# Side-chain edits in a minibinder against a glutaredoxin domain-containing protein

The target is a glutaredoxin domain-containing protein from saccharomyceta.

Target sequence: MSDYNTKAKEIINSHQFVQFSANWCPDCVYANSVWSKFGVSDKVHVFDIGNLSKDEQAQWRDAFESVSKIRNLPTIFVNGKAWGTESELHKYESKGTLKDELSKIGLIN

Starting binder sequence: DPDEEEFMRMVRRLLRQMMQGIRQGMDPEEAMRWFIKRLRRLMREFRARRARRRRRRRRGRSAAQ

The predicted pose of the binder on its target:
Amino acid sequence: MSDYNTKAKEIINSHQFVQFSANWCPDCVYANSVWSKFGVSDKVHVFDIGNLSKDEQAQWRDAFESVSKIRNLPTIFVNGKAWGTESELHKYESKGTLKDELSKIGLIN
Amino acid sequence: DPDEEEFMRMVRRLLRQMMQGIRQGMDPEEAMRWFIKRLRRLMREFRARRARRRRRRRRGRSAAQ
Repeated sequence: MSDYNTKAKEIINSHQFVQFSANWCPDCVYANSVWSKFGVSDKVHVFDIGNLSKDEQAQWRDAFESVSKIRNLPTIFVNGKAWGTESELHKYESKGTLKDELSKIGLIN
Repeated sequence: DPDEEEFMRMVRRLLRQMMQGIRQGMDPEEAMRWFIKRLRRLMREFRARRARRRRRRRRGRSAAQ
């Protein structure tokens, strides 16, 4: 049996920017719209589980929660570390600091 | 009232997002919890906006003297 925790760690470290995601999740749709708005969708590796069986989705969600301590979808990872969820993106957008925050992590100029 | 109209537009948008999520496979109980959390956030933002508007009106009346 494959170890979902090990695979989750590998996925988190596979790219500079990783999003744990499900296509049915409105917060993930929001995050994707943010990336599109800044023209950086190609820089974010989206690992989407939404088309998998319910059992397999549950296993992935448990594994990512175990590794990151965050159950939320999406969870956004930067350089192998949990950076934020929809809550952070919403907060930054509301404060007018989103461009600055994305620049700090190297996603935009 | 323009603030109330925008609030209702945003509530309707949340409802559409919840229904779309359920159609695409989101667990209905999780979708309802998501909706309630977002509605609470929307209400806080709505109340905050009205409070800022009331403060601006009070400052405007004082400045008019």

All structures described here are computed rather than measured, as is every judgement that an edit strengthens, weakens or preserves binding.

## The two helices and their connecting loop

Trial 1 introduces Q17F/M26I into the starting design, which serves as the current lead. Binder Q17, in helix 1, grazes target P26, while binder M26, in the loop, rests against target W24 and P26. The variant is predicted to bind far worse and is dropped. No reliable pose emerges. A bulky ring at 17 or a branched side chain at 26 could fit poorly around the target proline, but the two effects cannot be separated.

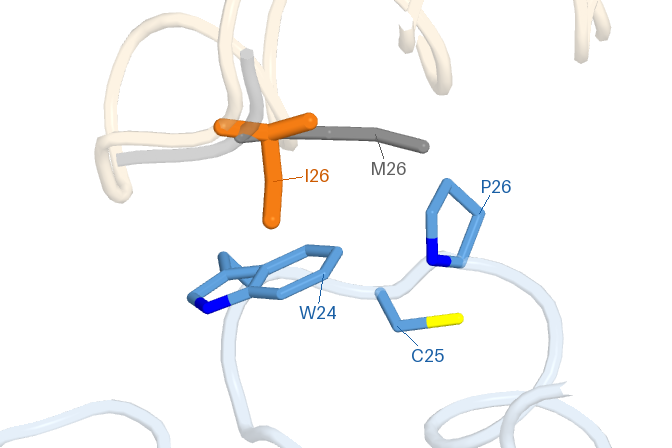
M26I overlaid on the earlier pose near target W24, C25 and P26, with the old side chain in gray, the new one in orange and target residues in blue. Throughout, dashed lines are the polar contacts of just the one model drawn; the text follows the consensus of the predictions, so the two can differ.

Trial 2 combines Q17I/R41Y. Besides the glutamine next to target P26, this replaces a helix 2 arginine that forms a salt bridge with target E86 and lies against target H90. The computed outcome, relative to the current lead, is a large loss. I17 packs against target P26, but Y41 finds no lasting partner. Binder R38 loses its salt bridges to target D27 and E86, binder K37 takes them over, and binder E45 loses its hydrogen bond to target H90. Removing the charge at 41 may unsettle this whole polar network.

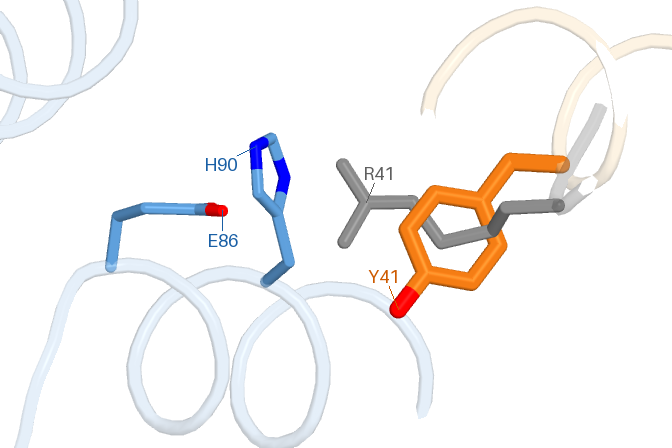
R41Y beside target E86 and H90.

Trial 3 makes the single edit L15F, at a helix 1 position with no persistent target contact. Following the edit, the modelled complex is less stable, and the leucine is retained. F15 also stays clear of the target, so the contacts do not explain the loss.

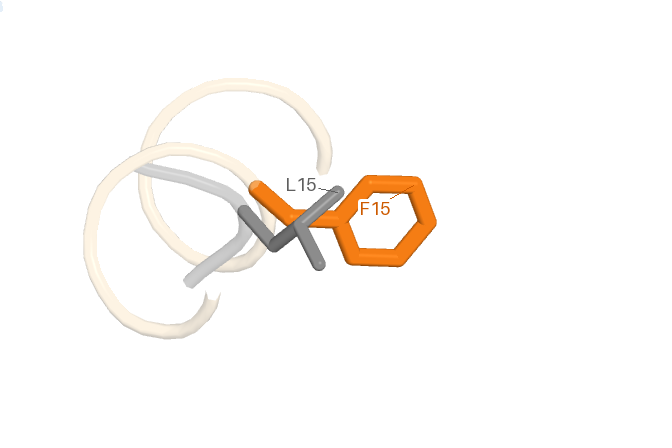
L15F, with no target residue near enough to draw.

Trial 4 changes both interface arginines of helix 2 with R38V/R41K. Binder R38 pairs with target D27 and E86, and binder R41 engages target E86 and H90. After these edits, the predicted affinity is much lower. The variant cannot be placed on the target with confidence. Valine carries no charge and favors helices less, while lysine keeps the charge but lacks arginine's reach and flat guanidinium group. Either change could weaken the hold on the acidic patch.

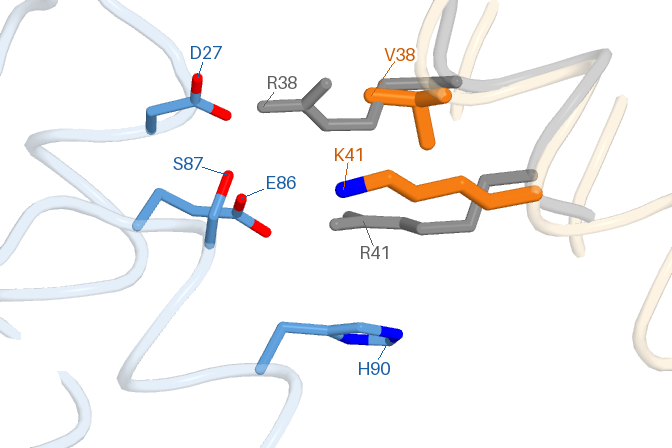
R38V/R41K overlaid on the earlier pose, with target D27, E86, S87 and H90.

Trial 5 tests E30D/E45N, also in helix 2. Binder E30 forms a salt bridge with target R61, and binder E45 hydrogen-bonds to target H90. This variant is expected to bind much more weakly and is discarded. Its pose is unresolved. Both replacements are one carbon shorter and may fall short of their partners, although the trial does not show which matters more.

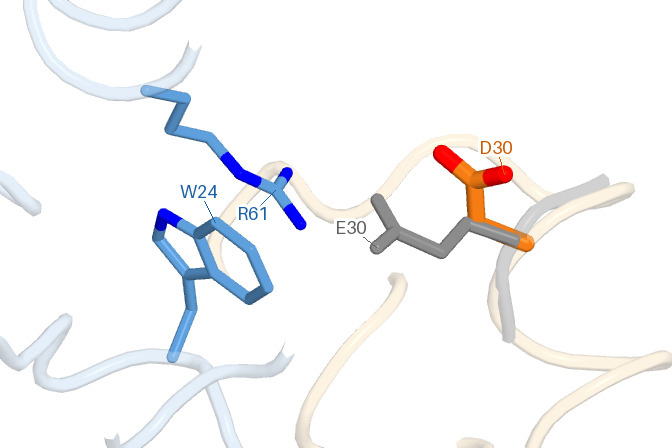
E30D overlaid on the earlier pose, with target W24 and R61.

## The end of helix 1 and the loop, facing target W24 and P26

Trial 6 places G25V in the binder loop, where the glycine only brushes target W24. Against the current lead, the predicted result is a severe loss. No dependable binding arrangement is found. Glycine can adopt backbone angles that are unfavorable for other residues, especially β-branched valine, so the edit may distort the turn or crowd the neighboring target surface.

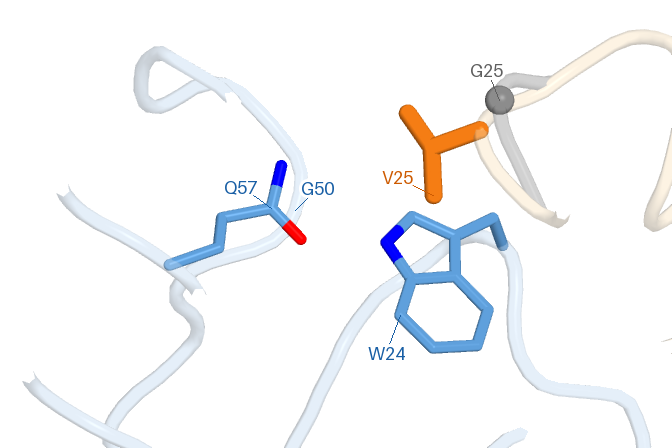
G25V overlaid on the earlier pose, with target W24, G50 and Q57.

Trial 7 pairs Q17L/Q24M in helix 1. Binder Q17 makes only glancing contact with target P26, and binder Q24 lies against target W24. With these edits, the complex is computed to be more stable, and the variant becomes the current lead. L17 now packs against target P26, while M24 contacts target N23 as well as W24. Proline and tryptophan rings offer largely nonpolar surfaces, which plausibly suit leucine and methionine better than polar amides. Neither edit is tested alone, so the gain belongs to the pair.

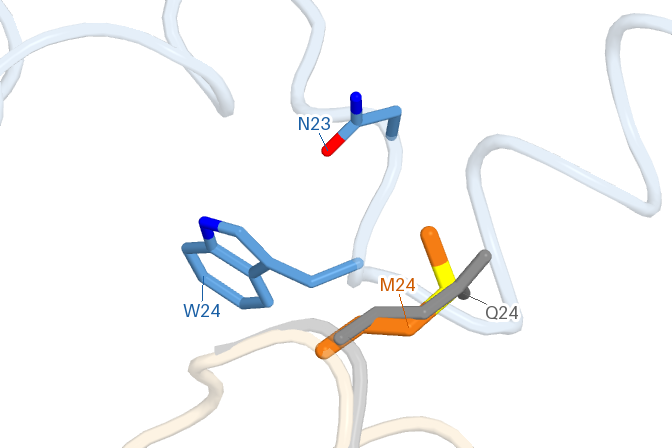
Q24M beside target N23 and W24.

Trial 8 adds G21A to the Q17L/Q24M background. Binder G21 lies in helix 1 and has marginal contact with target W24. The predicted affinity rises, and G21A is carried forward in the current lead. The new methyl group sits against target P26, although binder M24 gives up its contact with target N23 and binder M26 its contact with target P26. Alanine probably fills a small gap beside the proline, and it may also steady the helix, where glycine is generally unfavorable.

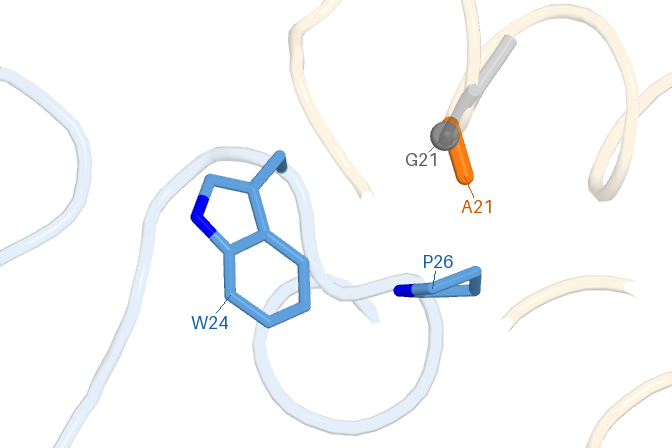
G21A beside target W24 and P26.

## Positions along both helices and the turn

Trial 9 introduces S62P near the C-terminal end of helix 2, where the serine has no sustained contact with the target. The variant shows neither gain nor loss in predicted binding and is not adopted. P62 makes no steady contact either. Proline disrupts helices, but any disturbance this near the terminus is probably too remote to affect the interface.

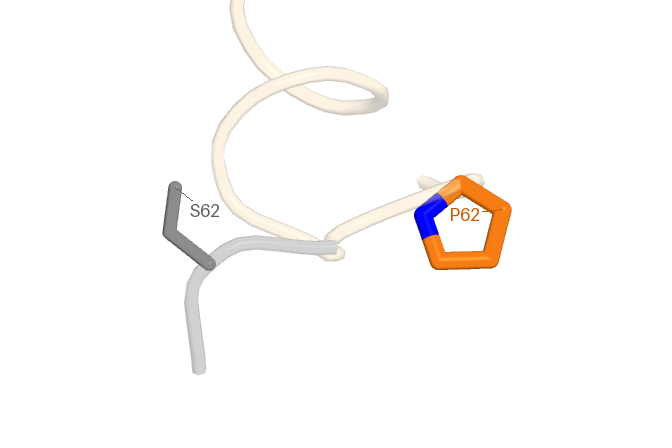
S62P, with the old binder overlaid on the new pose and no target residue near enough to draw.

Trial 10 returns to L15F, now in the Q17L/G21A/Q24M background, where binder L15 still has no regular target partner. The computed outcome is essentially a wash, and the current lead stands. F15 again stays off the target. The same edit was unfavorable in trial 3, so its effect may depend on the surrounding sequence, though the contacts offer no reason for the difference.

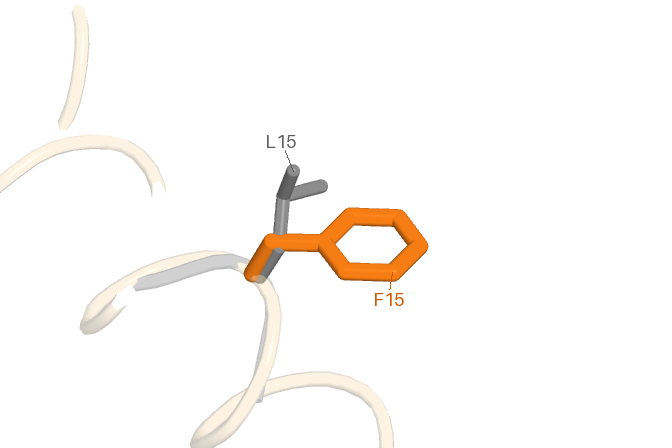
L15F in the Q17L/G21A/Q24M background, with no target residue within drawing range.

Trial 11 makes G25R, replacing the loop glycine that lies at the edge of target W24. Following this edit, the modelled complex is far less stable, and glycine stays. The variant has no trustworthy pose. Arginine and valine differ greatly in shape and charge, yet both fare badly here. That suggests a need for glycine's backbone freedom or its small size.

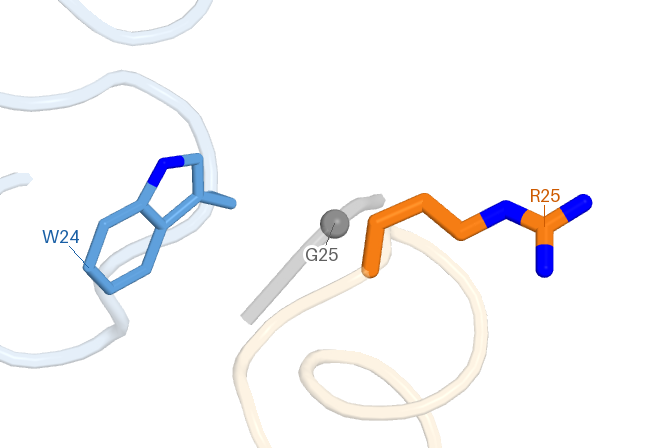
G25R beside target W24.

Trial 12 combines E30R/E45D, altering the binder glutamates that pair with target R61 and H90, respectively. The expected affinity falls sharply, and the edits are set aside. No convincing pose is obtained. R30 would bring a positive charge up to target R61, and D45 might not reach target H90. Repulsion is a plausible cause, but the shortened side chain could also contribute.

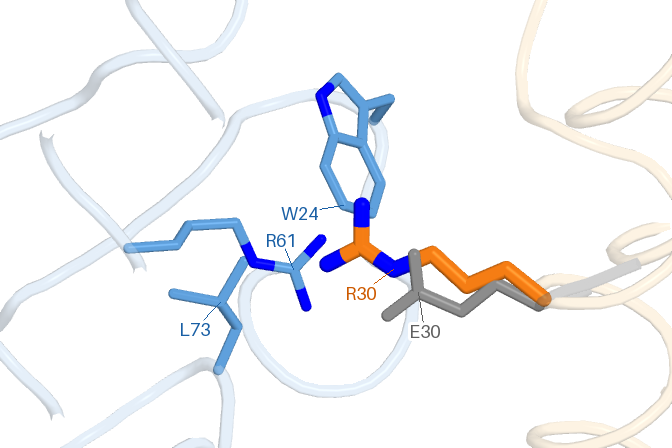
E30R overlaid on the earlier pose, with target W24, R61 and L73.

Trial 13 tests D3I/P28R, near the beginnings of helix 1 and helix 2. Neither original residue holds a contact with the target. The variant is predicted to bind about as well as the current lead and is not taken up. I3 and R28 gain no stable partners, which probably explains why such large changes in chemistry have so little net effect.

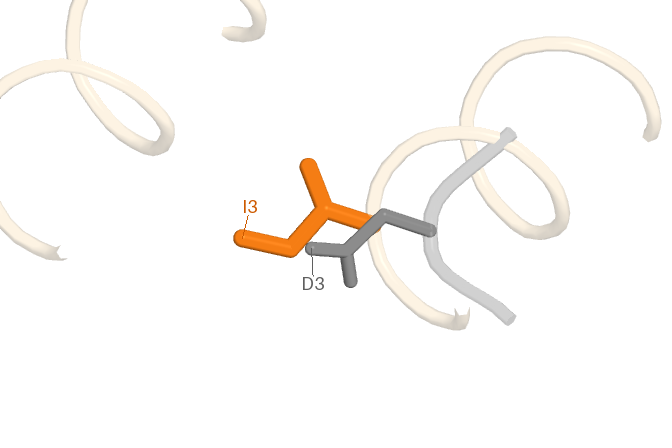
D3I, with no target residue close enough to show.

## Charged positions on helices 1 and 2

Trial 14 changes position 30 alone with E30Y, replacing the binder's salt-bridge partner for target R61. In the calculation, the outcome is a large loss, and the glutamate is kept. The position of the binder becomes uncertain. Tyrosine can stack against arginine or donate a hydrogen bond, but here these options apparently cannot replace the ion pair. Its bulk may be a further obstacle.

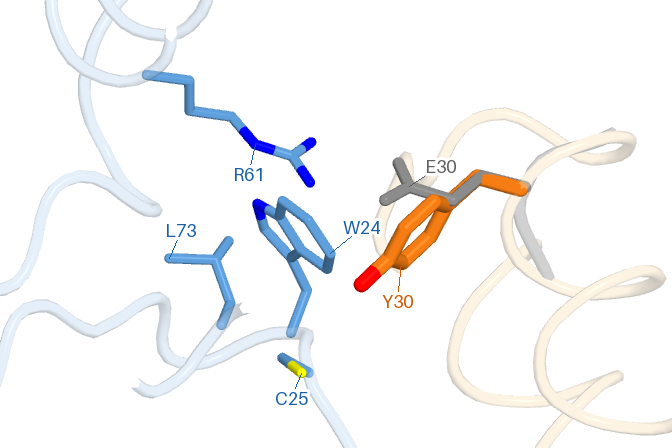
E30Y overlaid on the earlier pose, with target W24, C25, R61 and L73.

Trial 15 makes E30Q, exchanging the carboxylate that faces target R61 for an amide of nearly the same size. The complex is predicted to be much less stable, and the current lead is unchanged. Again, no well-defined pose results. Because glutamine preserves the length and shape, this is the clearest indication that negative charge matters at 30. The aspartate variant of trial 5 suggests that reach matters too, although it also carried E45N.

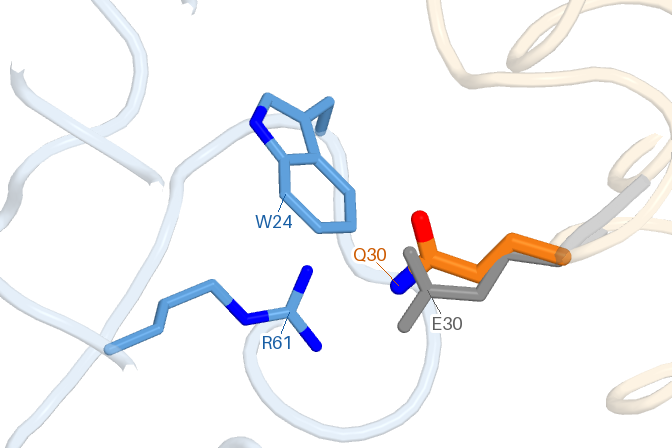
E30Q overlaid on the earlier pose, with target W24 and R61.

Trial 16 introduces R41L. In the current lead, binder R41 forms a salt bridge with target E86 and both packs against and hydrogen-bonds to target H90. After the edit, the computed affinity is lower, so arginine remains. L41 keeps no steady hold on the target. As in trial 2, binder K37 replaces R38 at target D27 and E86, and binder E45 releases target H90. Binder M26 also regains contact with target P26. The recurrence of the helix 2 rearrangement with a single edit suggests that R41 helps position its neighbors as well as making contacts of its own.

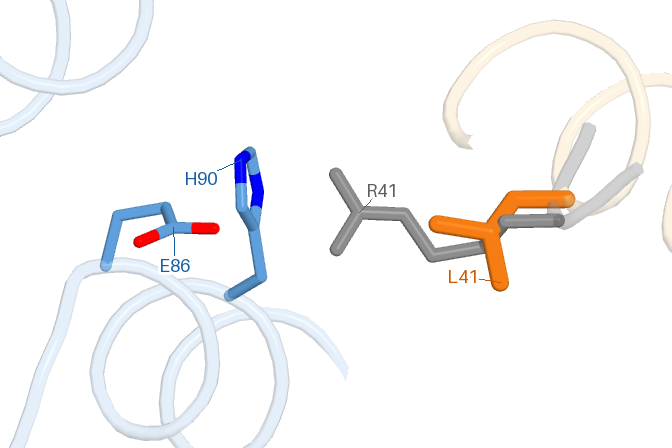
R41L beside target E86 and H90.

Trial 17 reverses a charge early in helix 1 with E5R, at a glutamate that has no consistent target contact. Predicted binding is essentially unchanged, and the edit is left out. R5 likewise finds no partner. Unlike position 30, this site appears too far from the target for its charge to matter.

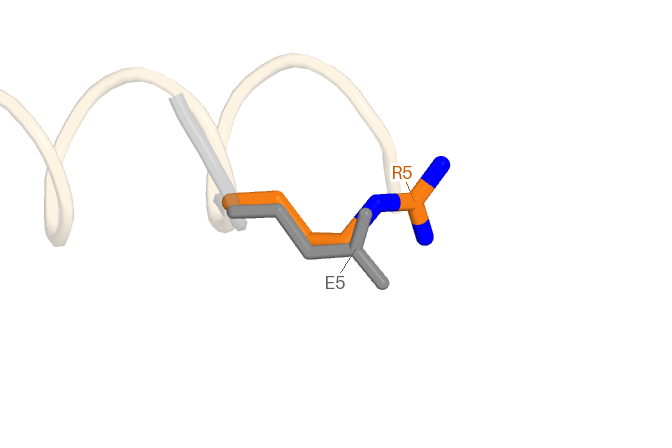
E5R, with no target residue near enough to draw.

Trial 18 joins E5R/S62P, at opposite ends of the binder, where neither original residue engages the target. The modelled outcome is about even with the current lead, which is retained. Neither new residue forms a lasting contact, consistent with the neutral result of each edit alone.

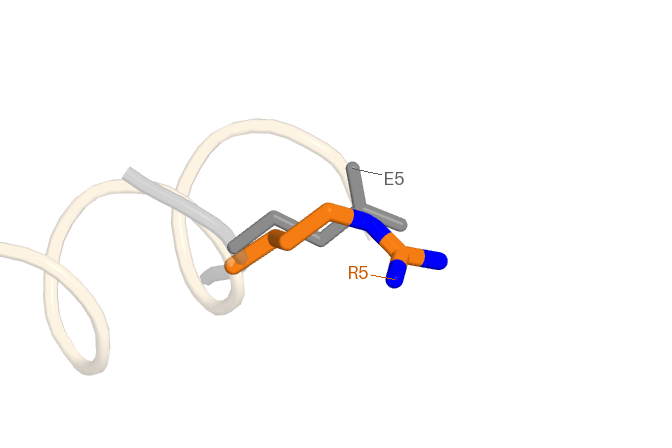
E5R in the E5R/S62P variant, with no target residue within drawing range.

## The complete interface

The best design is the trial 8 variant, Q17L/G21A/Q24M. It has a confidently modelled interface and is predicted to bind far better than the starting design.

Final binder sequence: DPDEEEFMRMVRRLLRLMMQAIRMGMDPEEAMRWFIKRLRRLMREFRARRARRRRRRRRGRSAAQ

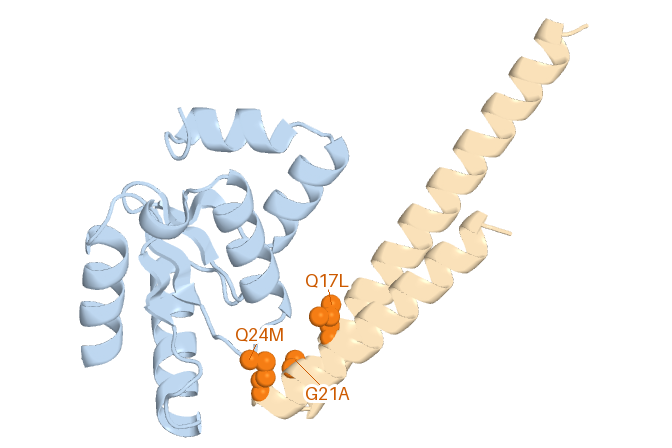
The whole final complex, with the target in pale blue, the binder in pale orange and side chains that differ from the start as orange spheres.

The predictions favor nonpolar side chains around target W24 and P26. On the binder, this means a small alanine at 21 against the proline, methionines at 24 and 26 against the tryptophan, and leucine at 17, which is supported only in combination with M24. Binder W34, never edited, packs against target P26 and D27 and hydrogen-bonds to D27. Glycine is preferred at binder position 25 in the loop, in contrast to position 21 within the helix.

Along helix 2, the predictions favor long, charged side chains matched to their partners: binder E30 for target R61, R38 for target D27 and E86, R41 for target E86 and H90, and E45 for target H90. Single edits support E30 and R41, whereas R38 and E45 were changed only alongside other residues.

The changes to avoid are neutralizing or reversing the charge at 30, placing an uncharged side chain at 41 and adding bulk at 25. Shortening the helix 2 contact residues and combining Q17F with M26I are also disfavored. The edits tried at binder positions 3, 5, 15, 28 and 62, which make no steady target contact, bring no predicted gain.